Side-chain replacements in a minibinder against an SMI1/KNR4 family protein

The starting design is a 94-residue helical minibinder that lays its fifth helix across an SMI1/KNR4 family protein from Actinomycetes. All structures and effects described here come from computation, with none measured in an experiment.

Target sequence: MELRPELLPPVVAAERLDELGREIDRIAGLGGAEAREAVAAFKEATGHDYEEFREYWGSESREEAALRAAWPRHPRVPDVTRAELVEIVQRIMTSPSPDQDWYLLVLESNTSHPAVTDLIFWPPPELESASAEEIADAILCHRPIPL

Starting design: RFLRRLKRLQRFYDDTVDDEIFEQFPRRAQRLFRILREAFAFGSGFDGDEDDDRLARYVARLNGASDDDAEETYLRVVNWGQLVLRDLRRRLRR

Backbone model:
């Protein structure tokens, strides 16, 4: 299934990724007023809180961190359908990074489930062998009580 | 490249997961991290990127994939582990 362009990973120029990666590392080495100014500028330029990146190496590569900083913080897309949700979950389950990370961000930004990624990575027993369609239906039924 | 990514994941795992937490993992995550723990042990003898192909094929084999898919499988498996740990960290903070 094809997805709307707004649901696809953005194309980010290599120069932008290099710039963001260098900036993330540069800010980590600053102190005092200079650090506070750089953190504020980072927020203004990217929409992200720099604290989400300060110790990125504990959980991701520099390239992954730079790409995450280049993406919208909350890519909200109107009227995501059930079929689109199923496809997004399918791509999370089958794609390598970085596409996997993008589709997770889209999923989190366009569903009301407070811990939607738990259904994929920390599933309850009834969903441990679930298909993408079953996971998507669990997400859509959330409005009552989470499982 | 692959080795550095694995060692980064291992550090994240060691910082986040103890035996008590591991026993609470759902079956899918336990299976994933049993594979990844084998990879951590295998990679512990390596010192540079010259063994990246061996590492990728080892992880792919543990995951039931062919050598032709080794690089893609490695990146997917390691990233999945990273995402599980990120989700766990968010979960513990909630």
């Amino acid at each position: 299934m094809e997805l709307r362009p707004e649901l696809l990973p953005p194309v980010v120029a290599a120069e932008r990724l290099d710039e963001l990666g260098r900036e993330i590392d540069r800010i980590a080495g600053l102190g005092g007023a200079e650090a506070r100014e750089a953190v504020a500028a980072f927020k203004e330029a990217t929409g992200h809180d720099y604290e989400e990146f300060r110790e990125y190496w504990g959980s991701e590569s520099r390239e992954e961190a730079a790409l995450r900083a280049a993406w919208p913080r909350h890519p909200r897309v109107p009227d995501v359908t059930r079929a689109e949700l199923v496809e997004i979950v399918q791509r999370i389950m089958t794609s390598p990074s970085p596409d996997q990370d993008w589709y997770l961000l889209v999923l989190e930004s366009n569903t009301s489930h407070p811990a939607v990624t738990d259904l994929i990575f920390w599933p309850p027993p009834e969903l441990e062998s679930a298909s993408a369609e079953e996971i998507a239906d669990a997400i859509l039924c959330h409005r009552p009580i989470p499982l | 490249r692959f080795l550095r990514r694995l060692k980064r994941l291992q550090r994240f795992y060691d910082d986040t997961v103890d035996d008590e937490i591991f026993e609470q993992f759902p079956r899918r995550a336990q299976r994933l991290f049993r594979i990844l723990r084998e990879a951590f042990a295998f990679g512990s003898g390596f010192d540079g990127d010259e063994d990246d192909d061996r590492l990728a094929r080892y992880v792919a084999r543990l995951n039931g994939a062919s050598d032709d898919d080794a690089e893609e499988t490695y990146l997917r498996v390691v990233n999945w582990g990273q995402l599980v740990l990120r989700d766990l960290r968010r979960r513990l903070r909630r």

Along the binder's helix 5, Trp80, Leu83, Val84 and Asp87 gather around the target's Phe121, while Leu88 and Arg91 rest against the neighboring Trp122. Asp87, Arg91 and the terminal Arg94 all lie near target Asp118. A binder loop carrying Phe25 and Pro26 also meets Trp122, and the start of helix 3 reaches target Glu128. Helix 1 touches a separate stretch of the target, from Ser59 to Glu64. Each mutant is made from the running best and compared with it, and every replacement is in the binder.

1. Arginine 76 to glutamate, together with arginine 89 to valine, gives a large predicted loss. Both positions are on helix 5, where Arg76 rests against target Thr94 and Arg89 has no consistent partner. The mutant cannot be placed reliably on the target, so its contacts are unknown. Removing positive charges and adding a negative one may suit this acidic surface poorly, but neither replacement can be blamed alone.

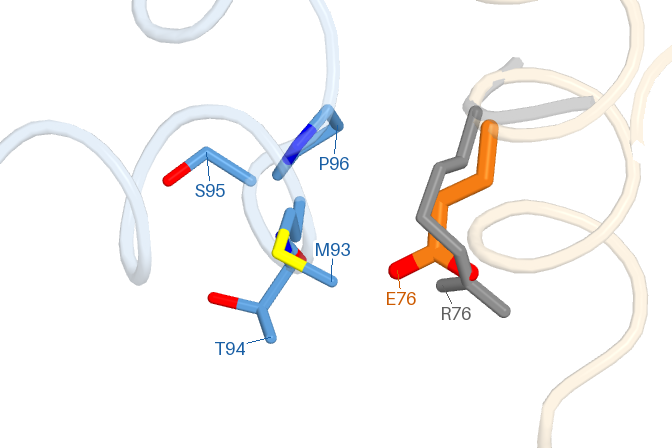
Arginine 76 to glutamate, overlaid on the starting pose, with the old side chain in gray, the new one in orange and target Met93, Thr94, Ser95 and Pro96 in blue. Dashes in these pictures mark polar contacts in a single prediction; only those that persist from model to model count as bonds in the text.

2. Valine 84 to phenylalanine and aspartate 87 to histidine, both on helix 5, have a positive predicted effect. Val84 touches only target Phe121, whereas the larger ring reaches Trp122 as well. His87 keeps the contacts with target Thr117 and Phe121, and it hydrogen bonds to target Asp118, where Asp87 had set one negative charge beside another. Wider aromatic contact and relief of repulsion are both plausible causes, though their shares cannot be separated. This mutant becomes the running best.

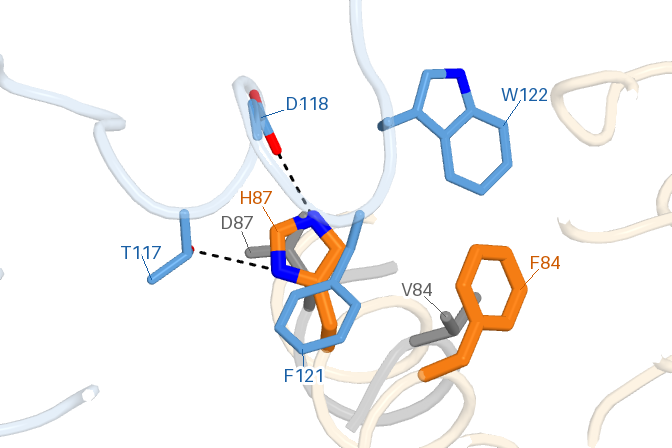
Valine 84 to phenylalanine and aspartate 87 to histidine, with target Thr117, Asp118, Phe121 and Trp122.

3. With arginine 5 to glutamate and asparagine 79 to glutamate, the mutant scores below the running best. On helix 1, Arg5 only grazes target Glu64 and Ser97, and Glu5 finds no lasting contact. On helix 5, Glu79 gives up the asparagine's hydrogen bond to target Gln100, instead touching Pro96 and bonding to the backbone of Ser97. The added negative charge may be unwelcome near the target's acidic groups, and the pair is dropped.

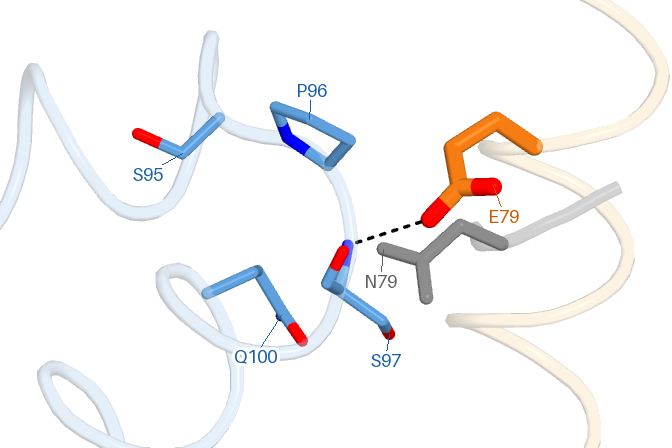
Asparagine 79 to glutamate, with target Ser95, Pro96, Ser97 and Gln100.

4. Arginine 5 to lysine leaves the prediction about level. Lysine keeps the positive charge but loses the faint contacts with target Glu64 and Ser97. Hydrogen bonds from binder Asn79 to target Gln100 and from binder Trp80 to the backbone of target Met93 also disappear, which suggests that neither is decisive here. The running best keeps Arg5.

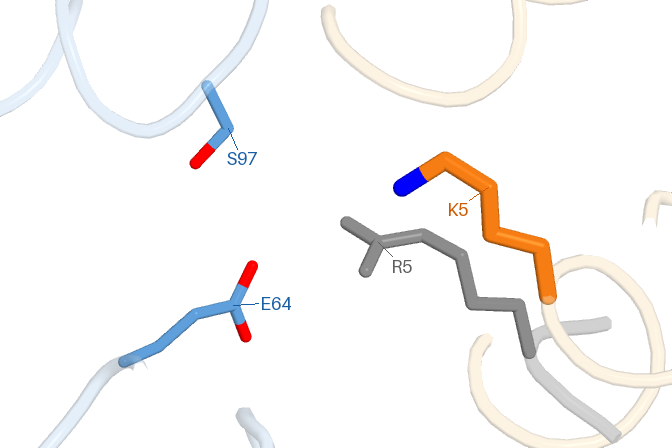
Arginine 5 to lysine, with target Glu64 and Ser97.

5. Proline 26 to threonine, combined with phenylalanine 84 to serine, scores far below the running best. Pro26 in the loop lies against target Trp122 and Pro123, and Phe84 spans target Phe121 and Trp122. No dependable binding position emerges for the mutant. Small polar side chains probably cover this nonpolar patch poorly, and losing proline may also loosen the loop, but the effects cannot be told apart.

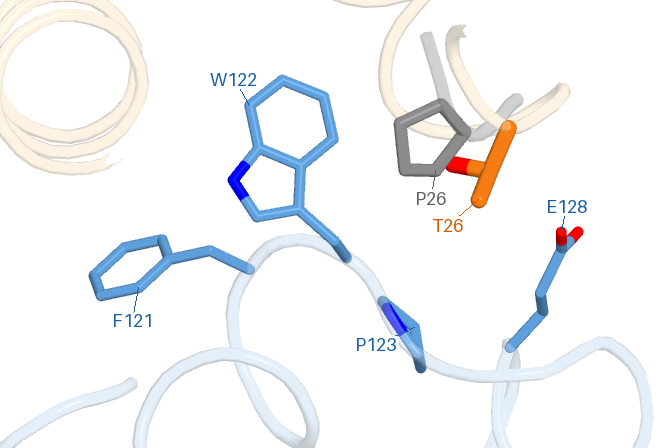
Proline 26 to threonine, with target Phe121, Trp122, Pro123 and Glu128.

6. The predicted effect of phenylalanine 84 to tyrosine with arginine 94 to phenylalanine is negative. Tyr84 still meets target Phe121 but no longer Trp122, perhaps because accommodating the hydroxyl shifts the ring. At the binder's tail, Phe94 has no stable partner, whereas Arg94 forms a salt bridge with target Asp118. Either missing interaction could account for the result.

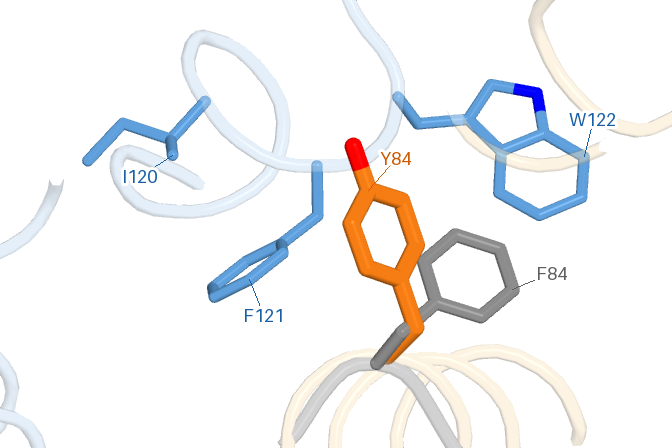
Phenylalanine 84 to tyrosine, with target Ile120, Phe121 and Trp122.

7. Arginine 5 to glutamine and asparagine 79 to methionine bring a predicted loss. Gln5 does not retain the arginine's light contacts. Met79 lies along target Ser95, Pro96 and Gln100 without the asparagine's hydrogen bond. Elsewhere, binder Arg86 gains contacts with target Ser59 and Glu60, while binder Arg27 loses its backbone hydrogen bond to target Glu128. These mixed changes offer no clear explanation.

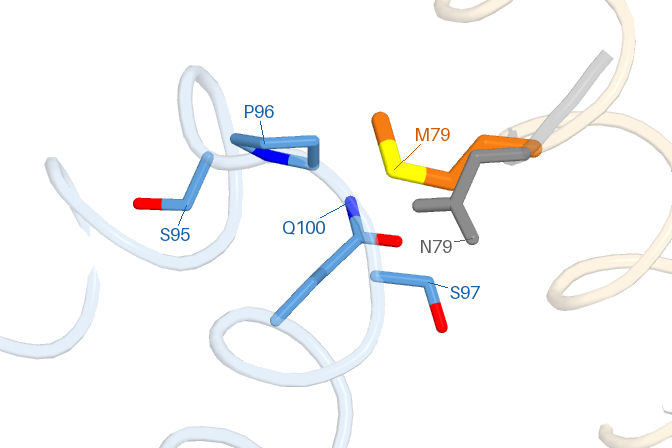
Asparagine 79 to methionine, with target Ser95, Pro96, Ser97 and Gln100.

8. Glutamine 82 to serine, on helix 5, scores above the running best. Both side chains touch target Ser59 and hydrogen bond to its backbone, so the differences lie nearby. Binder Arg86 gains a hydrogen bond to Ser59 and binder Arg93 now reaches target Glu51, although Trp80 loses its bond to the backbone of target Met93. A shorter side chain may make the same link while letting the helix and its arginines settle more favorably. Ser82 is carried forward.

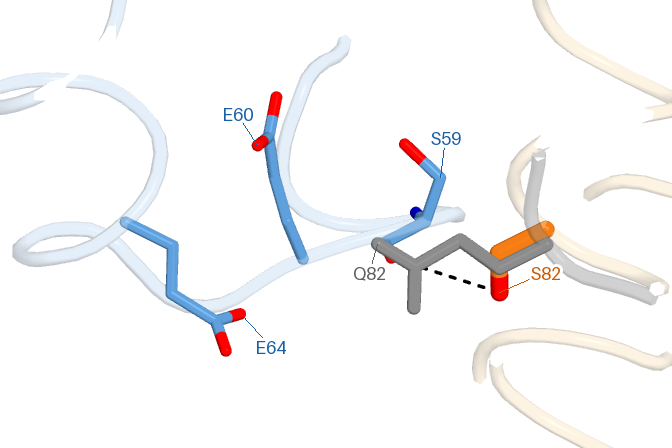
Glutamine 82 to serine, with target Ser59, Glu60 and Glu64.

9. Arginine 5 to phenylalanine with phenylalanine 12 to serine, both on helix 1, has a strongly negative predicted effect. In the current running best, Arg5 forms a salt bridge with target Glu64, and Phe5 offers no contact in its place. Phe12 covers target Gly58 and Ser59, while Ser12 reaches only Gly58. On helix 5, Arg86 no longer rests against Ser59, and Arg89 loses a salt bridge with target Glu55. Together the replacements appear to loosen this side of the interface.

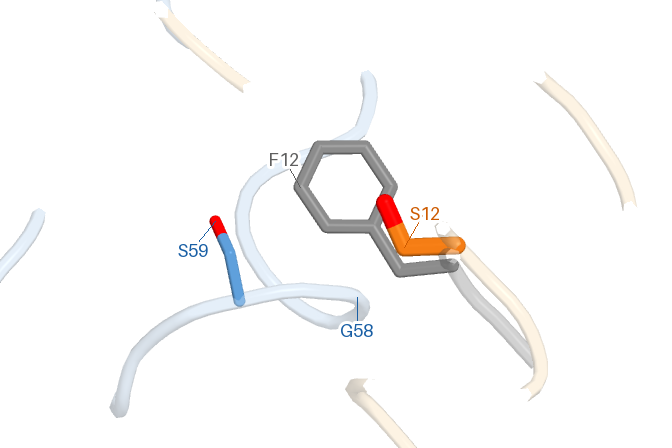
Phenylalanine 12 to serine, with target Gly58 and Ser59.

10. Phenylalanine 25 to methionine makes essentially no predicted difference. Either loop side chain leans on target Trp122, and no other contact changes. A flexible nonpolar group therefore seems able to stand in for the ring. Phe25 stays in the running best.

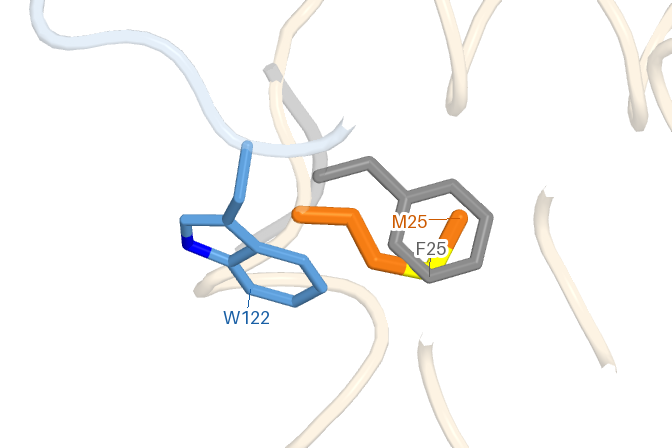
Phenylalanine 25 to methionine, with target Trp122.

11. Phenylalanine 12 to isoleucine and phenylalanine 84 to lysine produce a large predicted loss. Ile12 loses touch with target Gly58 and Ser59, and binder Ser82 loses its bond to the Ser59 backbone. Lys84 still lies against target Phe121 and Trp122 and even adds hydrogen bonds, while helix 3 gains contacts too. The cost of putting a charge on an aromatic patch, the missing ring at position 12, or both may outweigh those additions.

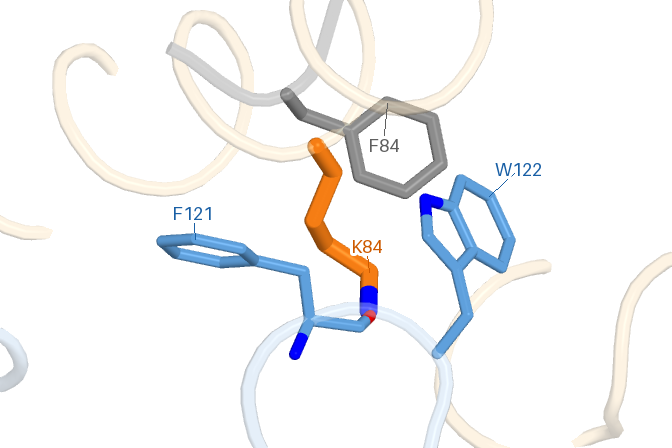
Phenylalanine 84 to lysine, with target Phe121 and Trp122.

12. The mutant carrying arginine 8 to leucine and leucine 83 to aspartate scores far below the running best. On helix 1, Arg8 hydrogen bonds to the backbone of target Trp57, whereas Leu8 only brushes that region. On helix 5, Asp83 keeps the leucine's contacts with target Gln100 and Phe121 but brings a negative charge close to target Asp101. Binder Ser82 and Arg86 also lose contacts with target Ser59. Repulsion and partial burial of the carboxylate are likely costs, though the aspartate is not tested alone.

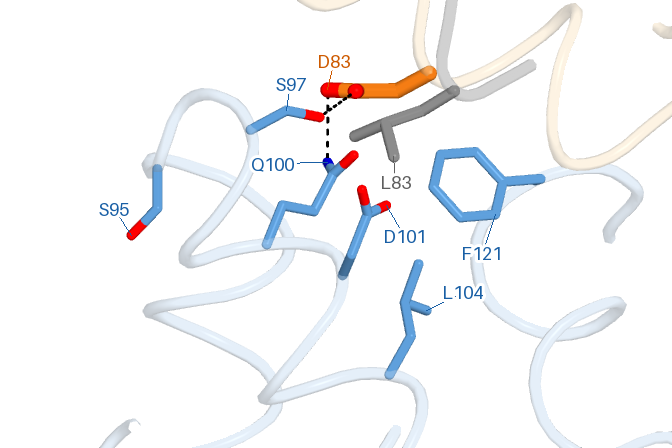
Leucine 83 to aspartate, with target Ser95, Ser97, Gln100, Asp101, Leu104 and Phe121.

13. Arginine 28 to asparagine and alanine 29 to asparagine, on helix 3, give a predicted gain. Arg28 only skims target Met93 and Glu128, and Ala29 has no regular partner. Asn28 now hydrogen bonds to target Ser129, and Asn29 to the backbone of target Phe121. Short amides seem well matched to the polar groups bordering the aromatic patch, even though binder Arg8 loses its bond to target Trp57. Both replacements join the running best and share the credit.

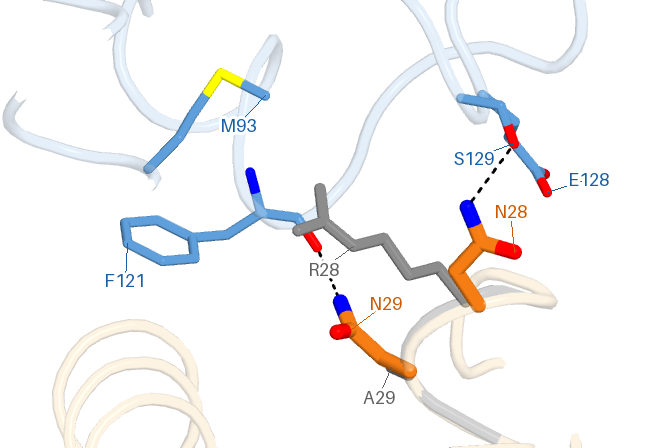
Arginine 28 to asparagine and alanine 29 to asparagine, with target Met93, Phe121, Glu128 and Ser129.

14. For leucine 83 to tyrosine with arginine 94 to histidine, the predicted effect is strongly negative. Tyr83 keeps the leucine's partners and adds hydrogen bonds to target Ser97 and Asp101, but His94 loses the salt bridge with target Asp118. Binder Arg90 also parts from target Glu52, and Arg86 loses its bond to the backbone of target Ser59. The bulky ring may displace helix 5, though its effect cannot be separated from the change at the tail.

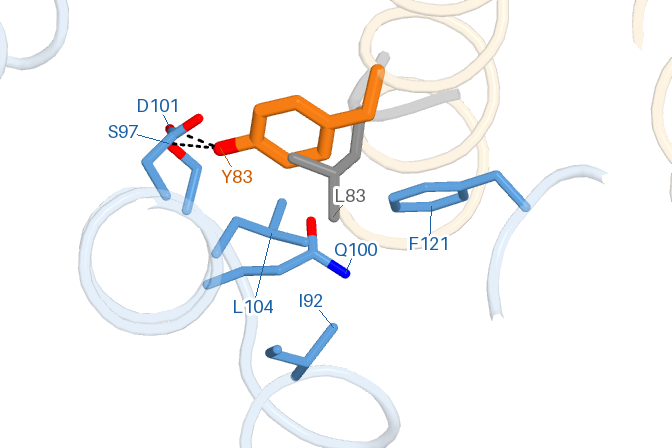
Leucine 83 to tyrosine, with target Ile92, Ser97, Gln100, Asp101, Leu104 and Phe121.

15. Tryptophan 80 to phenylalanine, on helix 5, causes a large predicted loss. Tryptophan spans target Met93, Ile120 and Phe121, while the smaller ring reaches only Phe121. Binder Arg86 again loses its bond to the backbone of target Ser59. Because this replacement stands alone, the loss belongs to position 80, where the full indole seems necessary to cover the nonpolar surface.

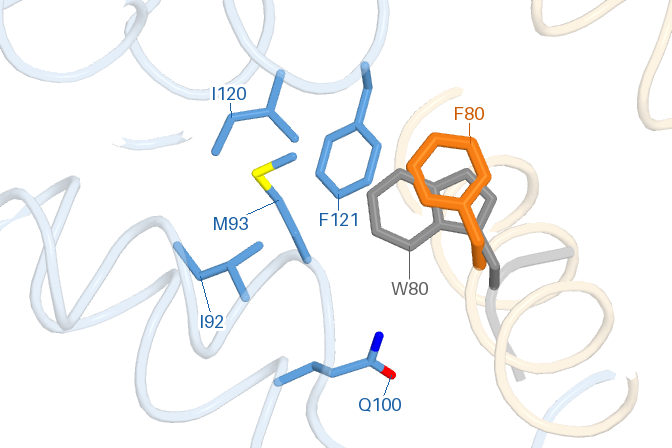
Tryptophan 80 to phenylalanine, with target Ile92, Met93, Gln100, Ile120 and Phe121.

The best design overall is mutant 13, which scores far above the starting design and has a confidently predicted interface. It carries arginine 28 to asparagine, alanine 29 to asparagine, glutamine 82 to serine, valine 84 to phenylalanine and aspartate 87 to histidine.

Final design: RFLRRLKRLQRFYDDTVDDEIFEQFPRNNQRLFRILREAFAFGSGFDGDEDDDRLARYVARLNGASDDDAEETYLRVVNWGSLFLRHLRRRLRR

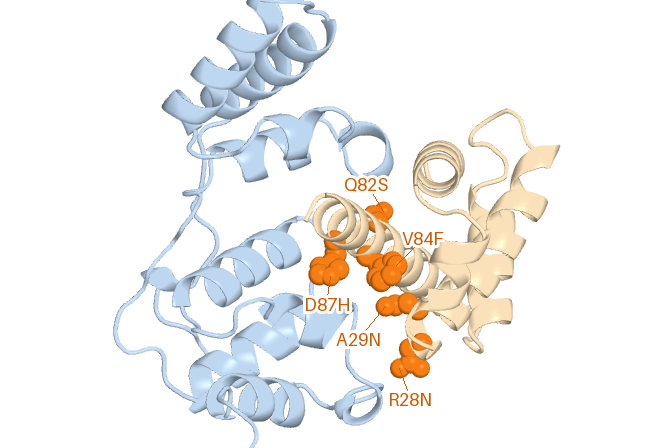
The whole final complex, with the target in pale blue, the binder in pale orange and the side chains that differ from the start as orange spheres.

The predictions favor a binder that covers the target's Phe121 and Trp122 with well-fitted nonpolar side chains. Tryptophan at binder position 80 has the most direct support. Leucine at 83, phenylalanine at 84 and proline at 26 are supported by paired replacements, while position 25 accepts phenylalanine or methionine. Around this core, the favored residues are compact hydrogen-bonding ones: histidine at 87 facing target Thr117 and Asp118, asparagines at 28 and 29 facing target Ser129 and the Phe121 backbone, and serine at 82 facing target Ser59. The favored design also keeps Phe12 over target Gly58 and Ser59, and arginines at 86, 89, 90, 91, 93 and 94 opposite the target's acidic residues.

The predictions argue against a smaller ring at 80. With the caution that paired replacements require, they also argue against adding negative charge at the interface, placing charged or hydroxyl-bearing side chains at 83 or 84, and giving up Phe12 or Arg94. Extra hydrogen bonds are a poor guide on their own, since mutants that gain them in the core while losing contacts elsewhere still score far below the running best.